Side-chain changes in a minibinder against a putative iron-only hydrogenase system regulator

The target is a putative iron-only hydrogenase system regulator from the Terrabacteria group, possibly one domain of it: MQSRVAVIGIIVEDPASVEALNELLHEFADIIIGRMGIPYHRRDISVISIAVDAPQDRTSALTGRIGALDGVSCRTAFSNLFFDAE

The starting design is a 94-residue minibinder: GKYILRATYKDGSVLKVTILRDGKRVLMIHDYYDADNLDEPAITGPMIFTKFPPDALEDPKDLEILVEIAKQYIKVMAELFGGLEIKELKEEFV

Computed backbone of the complex, before any changes:
Amino acid sequence: MQSRVAVIGIIVEDPASVEALNELLHEFADIIIGRMGIPYHRRDISVISIAVDAPQDRTSALTGRIGALDGVSCRTAFSNLFFDAE
Amino acid sequence: GKYILRATYKDGSVLKVTILRDGKRVLMIHDYYDADNLDEPAITGPMIFTKFPPDALEDPKDLEILVEIAKQYIKVMAELFGGLEIKELKEEFV
């Protein structure tokens, strides 16, 4: 199975969803290769950015579950680079 | 050595992404500037990579992956802040 690198940008507008989001990210920690999260006080949101390296179905499962959280939105950008499956 | 990407968006905001080695790790420092305040970043922070070797910036394959991650970040930030178009993207290995 080939994997692809992707970047997921996450906006959290409803702080009630922070705990659920963090639980999701812990569940998928095996595919997360980089993570940043900071409050953006000027617009009263939190910005979370993660880089993942995973087969498409694992990345899609993560993004689908993030998108189901209330007051949380995300956008995903996939690289054109693949890692060969071994 | 470090690799710097600087994206200027159509609304005048700027994202600067700096890829560098921090001892045993690779960092990607993100500095995003709102168009009305280019003197201080509105968002700043490191993304830490523990799955790259310390010499990744010297390996063309690893560097290509890191640069691609940075470029995808630039696109994701544009979408998160209202679908901004990239006006200019400059890259430099220092």

The site is a largely hydrophobic face of the target's sheet, with its adjoining loops. The binder's helix lays I69, Q72, Y73, V76 and L80 across target V5, V7, G9, I11, S49 and A77. Its fourth strand runs beside target G34 to Y40, and its D34 and D36 form salt bridges with target R42. All structures and binding outcomes here come from computation, not from measurement.

Each design is compared with the reference, meaning the best design so far, which at first is the starting one. Changes always refer to binder residues.

With I43V/P46G/E79K/F81Y, predicted affinity falls. In the reference, I43 rests against target I38 and Y40, F81 also meets that tyrosine, and E79 lies against target R75. The new complex cannot be modelled reliably, so trimming a hydrophobic contact and placing lysine beside arginine are only possible causes.

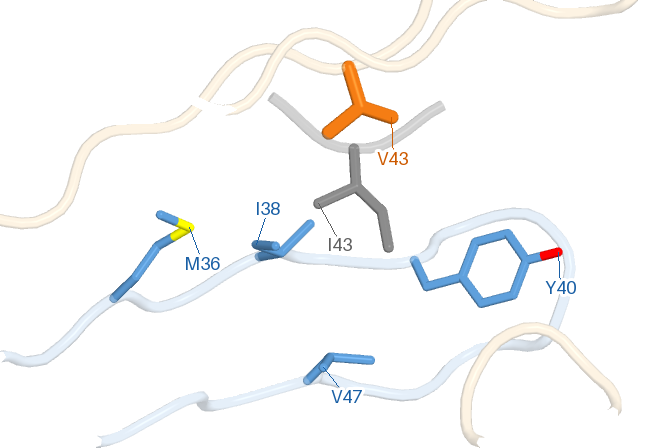
I43V near target M36, I38, Y40 and V47, with the old side chain gray, the new one orange and target residues blue. These views use one predicted model apiece and draw its polar contacts as dashes; a bond that most other predictions lack is treated as absent in the text.

H30N/E68K/Q72F/V76M is predicted to destabilize the complex. H30 originally contacts target M36, E68 meets target S79 and L81, and Q72 and V76 both cover target V7 and A77. No dependable structure emerges, though the larger phenylalanine and methionine may crowd the space between helix and sheet.

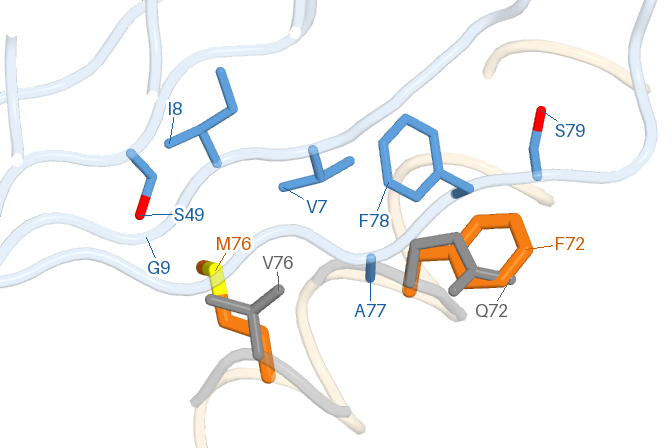
Q72F and V76M with target V7, G9, A77, F78 and S79.

T44Y/E64I leaves predicted affinity about the same, so the reference stays. Tyrosine at 44 only grazes target I38, as threonine does, and I64 gives up the glutamate's contact with target L81. Adding hydrophobic surface presumably achieves little when that surface is not buried against the target.

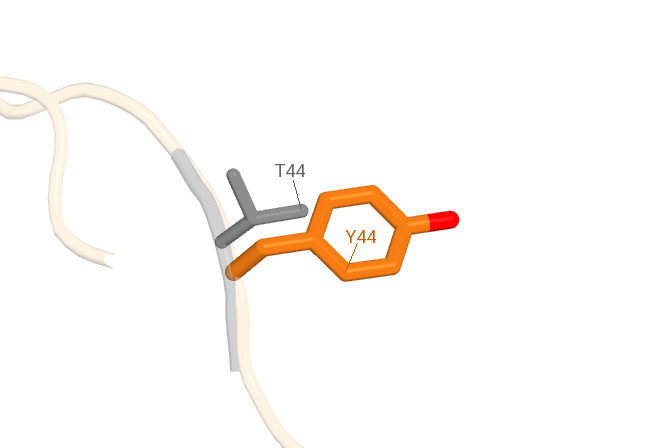
T44Y, with no target residue near enough to be drawn.

L20A/H30S/I43S/I65T also makes little difference to the modelled interaction and is set aside. Position 20 has no lasting contact with the target, and S30 still reaches target M36. S43 loses most of the isoleucine's packing, while position 65 trades target F83 for L81. These positions appear to tolerate smaller side chains.

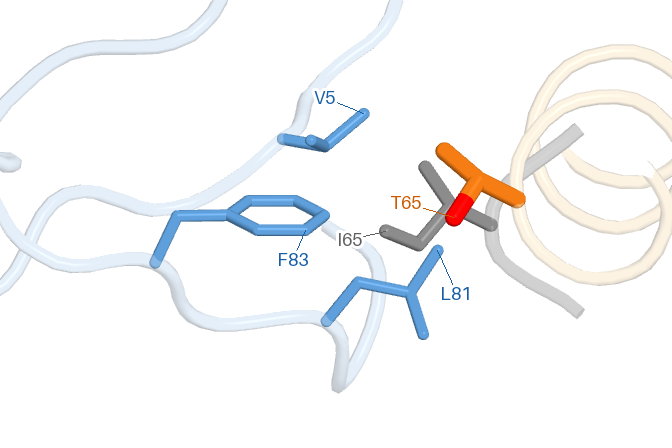
I65T among target V5, L81 and F83.

I43S/Y73H is predicted to boost binding greatly and becomes the reference. H73 keeps the tyrosine's hydrogen bond to target S49 but leans on target M36 instead of V7. S43 retains target Y40 and loses I38. Elsewhere, binder T50 gains a hydrogen bond to the backbone of target I33, and binder H30 and M77 reach target I38 and V47 respectively, although binder F49 loses its packing. The smaller ring may let the partners settle together while still satisfying the serine hydroxyl, but neither change is tested alone.

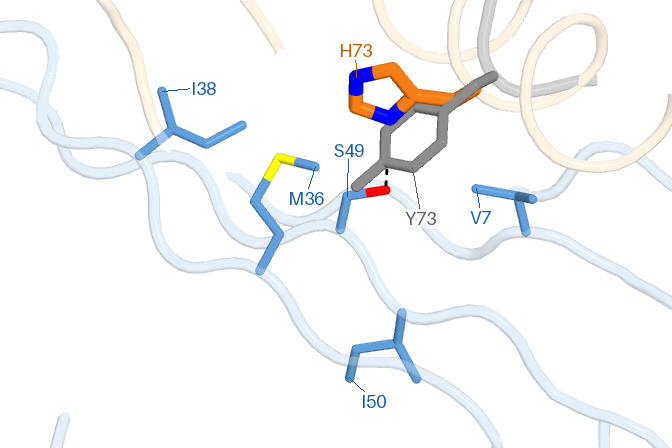
Y73H with target V7, M36, I38 and S49.

The calculation is indifferent to K51R/F52Y/E68R/F81I, which is not kept. R51 adds a salt bridge to target D53 and a hydrogen bond to the backbone of target D30. Position 68 moves from target L81 to V5, and I81 loses target V47 while its backbone bonds to target R43. New polar contacts need not bring a net gain, perhaps because they replace good interactions with water.

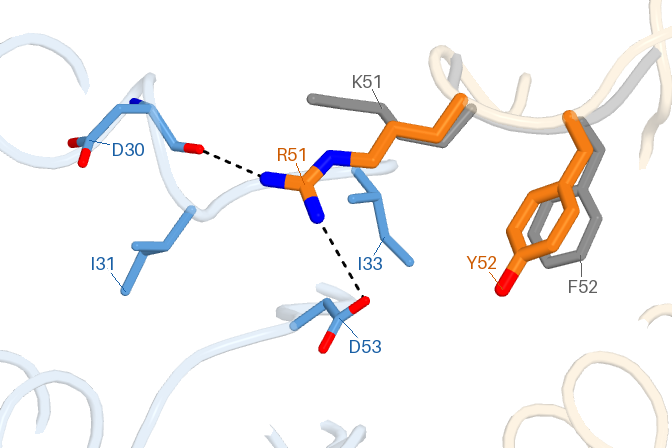
K51R and F52Y near target D30, I33 and D53.

With P46V/I65T/F81L, the modelled interaction gets stronger, and all three changes are carried forward. T65 contacts target V5 in place of L81 and F83. Binder L81 keeps target Y40 but not V47, and V46 stays as marginal to the interface as the proline. Binder K51 gains a salt bridge to target D53, but the contacts do not clearly explain the improvement.

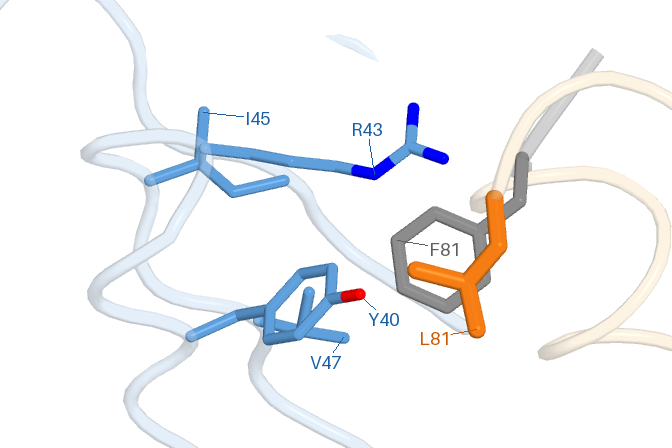
F81L beside target Y40, R43, I45 and V47.

V46P/K51N/H73F is strongly disfavored by the calculation, which finds no trustworthy bound arrangement. Phenylalanine cannot make the hydrogen bond from H73 to target S49, and asparagine lacks the charge that pairs K51 with target D53. Either loss could matter, as could the return of proline to the strand.

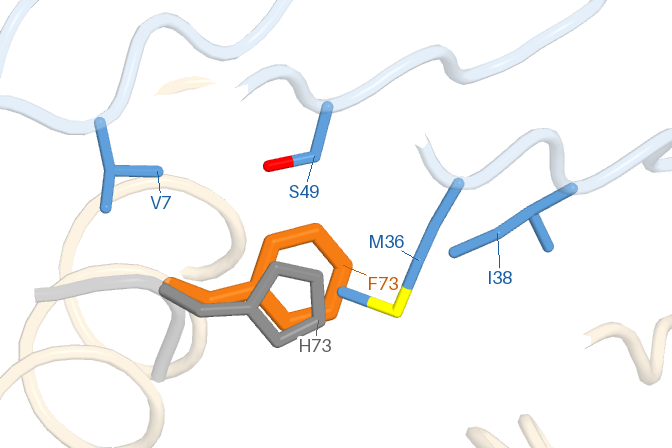
H73F with target V7, M36, I38 and S49.

Y32V/I69W sharply lowers predicted affinity. In the reference, Y32 touches target Y40 and I69 sits on target V5. The new geometry is uncertain, but tryptophan may be too large for the space under the helix, and valine may be too short to replace the tyrosine.

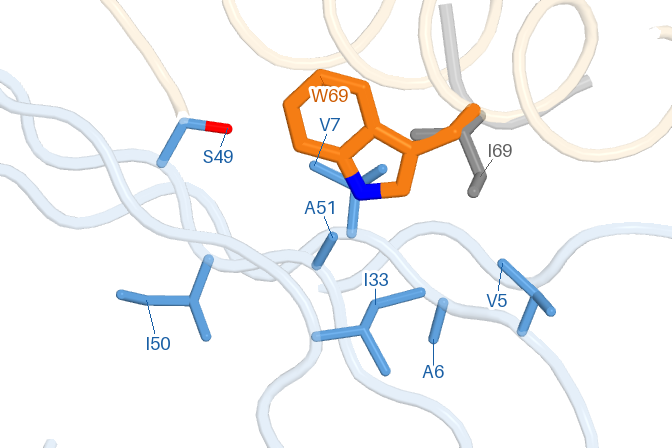
I69W near target V5, V7, I33 and A51.

T50M/K51R/T65F/Q72I is predicted to diminish binding. M50 keeps the backbone pairing with target I33 but exchanges the threonine's additional hydrogen bond for packing, and R51 preserves the salt bridge. F65 spreads over target V5, I33 and F83, while I72 loses the glutamine's hydrogen bond to the backbone of target F78. The added packing apparently fails to make up for what is lost.

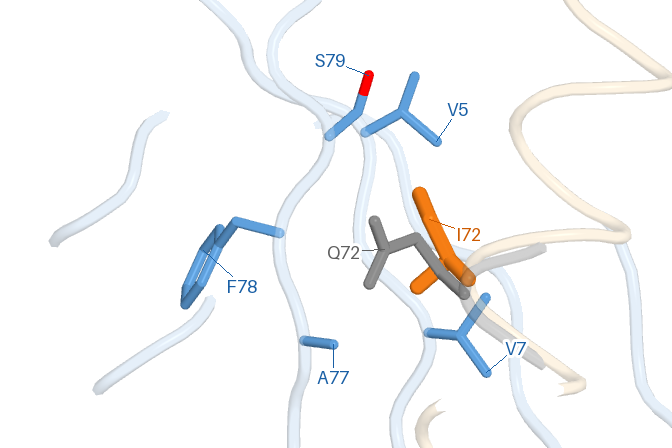
Q72I with target V5, V7, A77, F78 and S79.

M47W is predicted to destabilize the complex severely. M47 lies across target G34, R35, M36, S49 and A51, and with tryptophan there the binder cannot be placed with any certainty. This single change isolates the position. A flexible methionine probably follows the surface of the sheet in a way that a broad, rigid ring cannot.

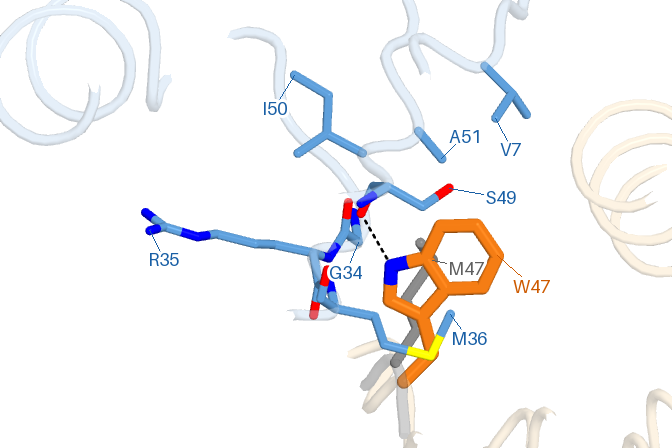
M47W against target G34, R35, M36, S49 and A51.

With M28I/D34M/T65Y/Q72Y, the modelled interaction gets much weaker. Y65 hydrogen-bonds to target D53, and Y72 to the backbone of target S79 and N80. However, M34 abandons the salt bridge with target R42, binder T50 loses its hydrogen bonds to target I33, and binder S43 loses its bond to target P39. The tyrosines may win local contacts at the cost of displacing the binder elsewhere.

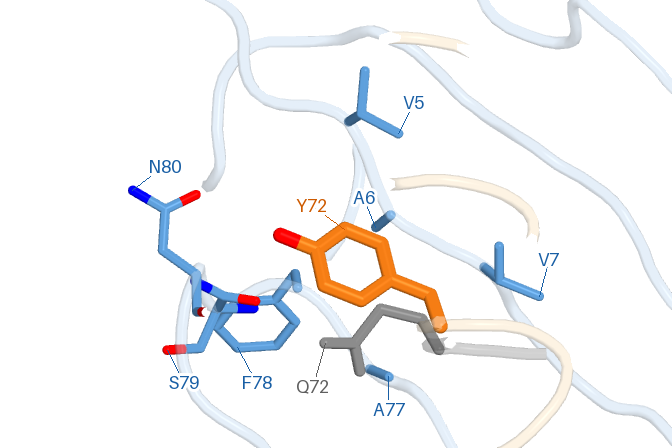
Q72Y with target V5, V7, F78, S79 and N80.

G45A is predicted to stabilize the complex and joins the reference. Glycine only brushes target M36 and G37, whereas alanine fits against target M36 and I38. The methyl group likely fills a small hydrophobic gap, and alanine also restricts backbone freedom. The gain comes even though binder D34 loses its salt bridge to target R42, suggesting that this pairing is dispensable.

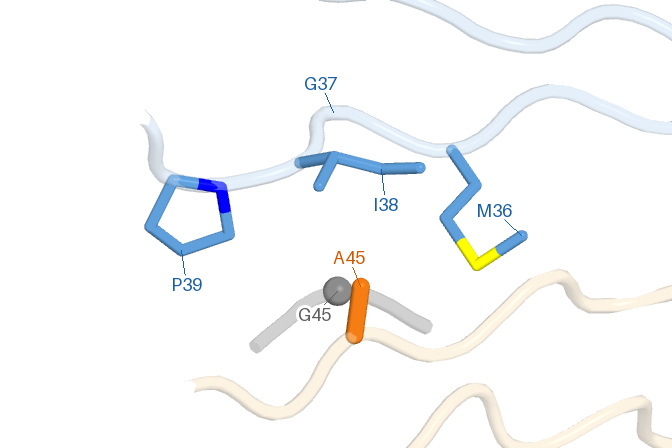
G45A beside target M36, G37, I38 and P39.

For I48T/Q72L/L80M, predicted affinity falls. L72 covers the same patch as glutamine and adds target S79, but gives up hydrogen bonds to the backbone of target V5 and F78. M80 extends the leucine's contacts to target I10 and V47, while T48 stays at the fringe of the interface. These contacts alone do not identify the cause.

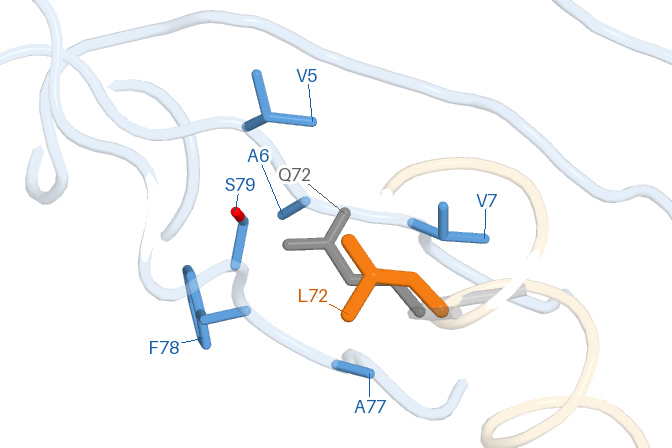
Q72L with target V5, A6, V7, A77, F78 and S79.

For Y9A/T50K/Q72L/L80M, predicted affinity rises, and this design becomes the reference. L72 packs as in the previous design, and M80 covers target G9, I10, I11 and R75. K50 keeps the backbone pairing with target I33 and lies against that residue, while position 9 makes no lasting target contact. Since both designs share Q72L/L80M, the difference lies in retaining I48, adding Y9A/T50K, or both. A change can fare differently depending on what accompanies it.

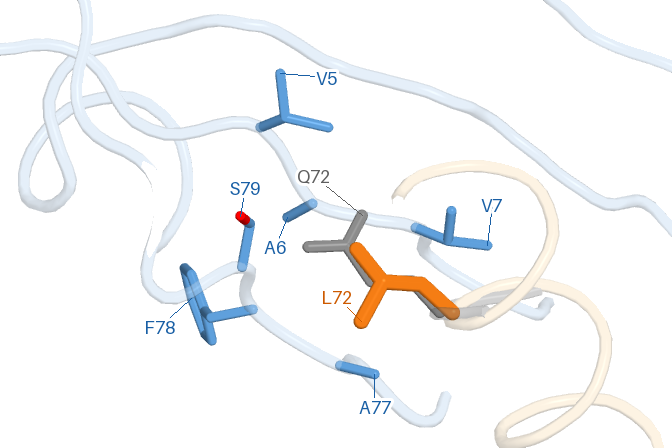
Q72L amid target V5 to V7 and A77 to S79.

L72N is predicted to diminish binding greatly, and no reliable complex is found. Leucine bridges two target segments, V5 to V7 and A77 to S79. Asparagine probably offers too little hydrophobic surface to replace it, while being too short to make the backbone hydrogen bonds available to glutamine.

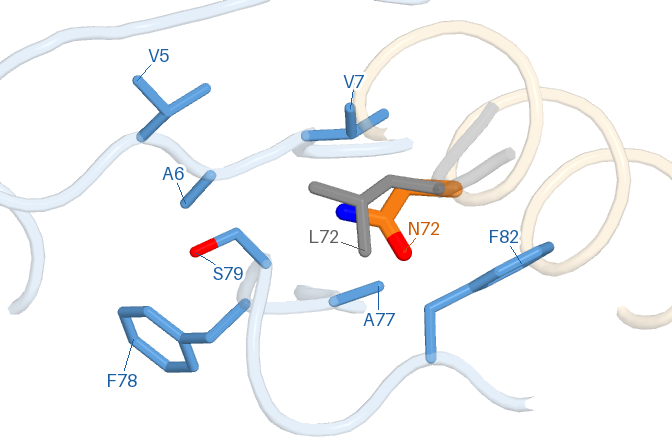
L72N near target V5, V7, A77, F78 and S79.

The calculation strongly disfavors M47F/T65I/H73F/M80F and leaves the binder's placement unresolved. Rigid rings replace the methionines lying over target G34 to M36 and G9 to I11, and target S49 again loses its histidine partner. The result agrees with the earlier designs containing M47W or H73F, though no one change can be blamed.

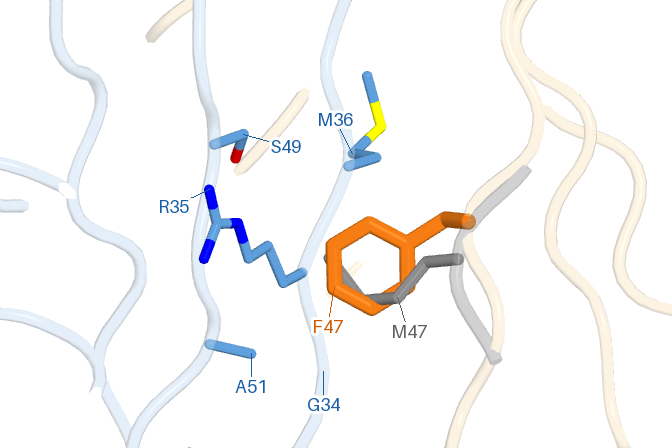
M47F against target G34, R35, M36, S49 and A51.

L72H/M80Y makes the modelled interaction far weaker, with no dependable structure to inspect. Histidine brings a polar ring to the patch around target V7 and A77, and tyrosine needs more width than methionine over target G9 and I11. Either could disturb how the helix sits.

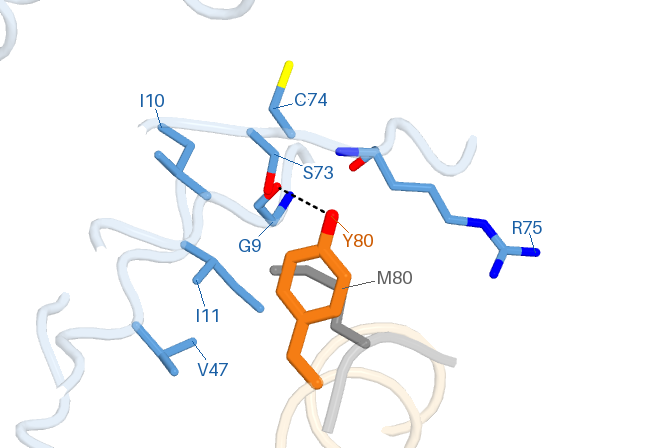
M80Y with target G9, I10, I11, V47 and R75.

With L72S/M77L/E79R, predicted affinity falls steeply, and the bound arrangement is again uncertain. Serine is too small to cover the leucine's patch, M77L alters a side chain that meets target I38, and E79R puts a positive charge near target R75. The result for L72N makes position 72 a likely contributor.

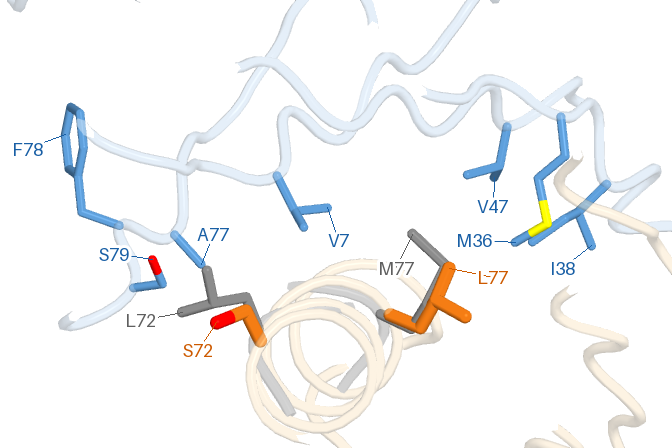
L72S and M77L with target V7, M36, I38, V47 and A77.

The best design overall carries Y9A/I43S/G45A/P46V/T50K/I65T/Q72L/Y73H/L80M/F81L. Its interface is modelled with confidence, and the calculation favors it far above the start.

Its sequence is: GKYILRATAKDGSVLKVTILRDGKRVLMIHDYYDADNLDEPASTAVMIFKKFPPDALEDPKDLETLVEIAKLHIKVMAEMLGGLEIKELKEEFV

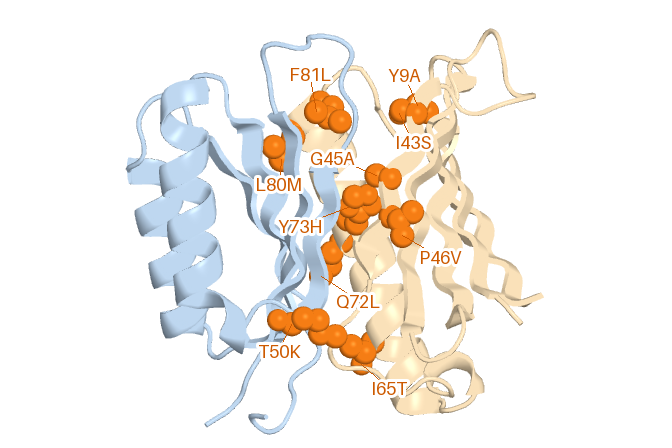
The whole final complex, with the target pale blue, the binder pale orange and side chains that differ from the start as orange spheres.

The predictions favor a binder that covers this target's sheet with closely fitting side chains of moderate size. On the binder's helix, that means leucine at 72 over target V7 and A77, flanked by aliphatic I69 and V76, with flexible methionine at 80 near target G9 and I11. Glutamine is also workable at 72, as is leucine at 80. At 73, the favored designs carry histidine, a compact ring that can hydrogen-bond to target S49. Along the binder's fourth strand and the following loop, they have alanine at 45 against target M36 and I38, methionine at 47 across target G34 to M36, and backbone pairing between position 50 and target I33.

The clearest things to avoid, according to the predictions, are tryptophan at binder position 47 and asparagine at 72. Combined changes also argue, less directly, against large rings at 69, 72 and 80, serine at 72, and phenylalanine at 47 or 73. Extra salt bridges and hydrogen bonds at the rim do not reliably raise predicted affinity, and appear to matter less than the fit at the center.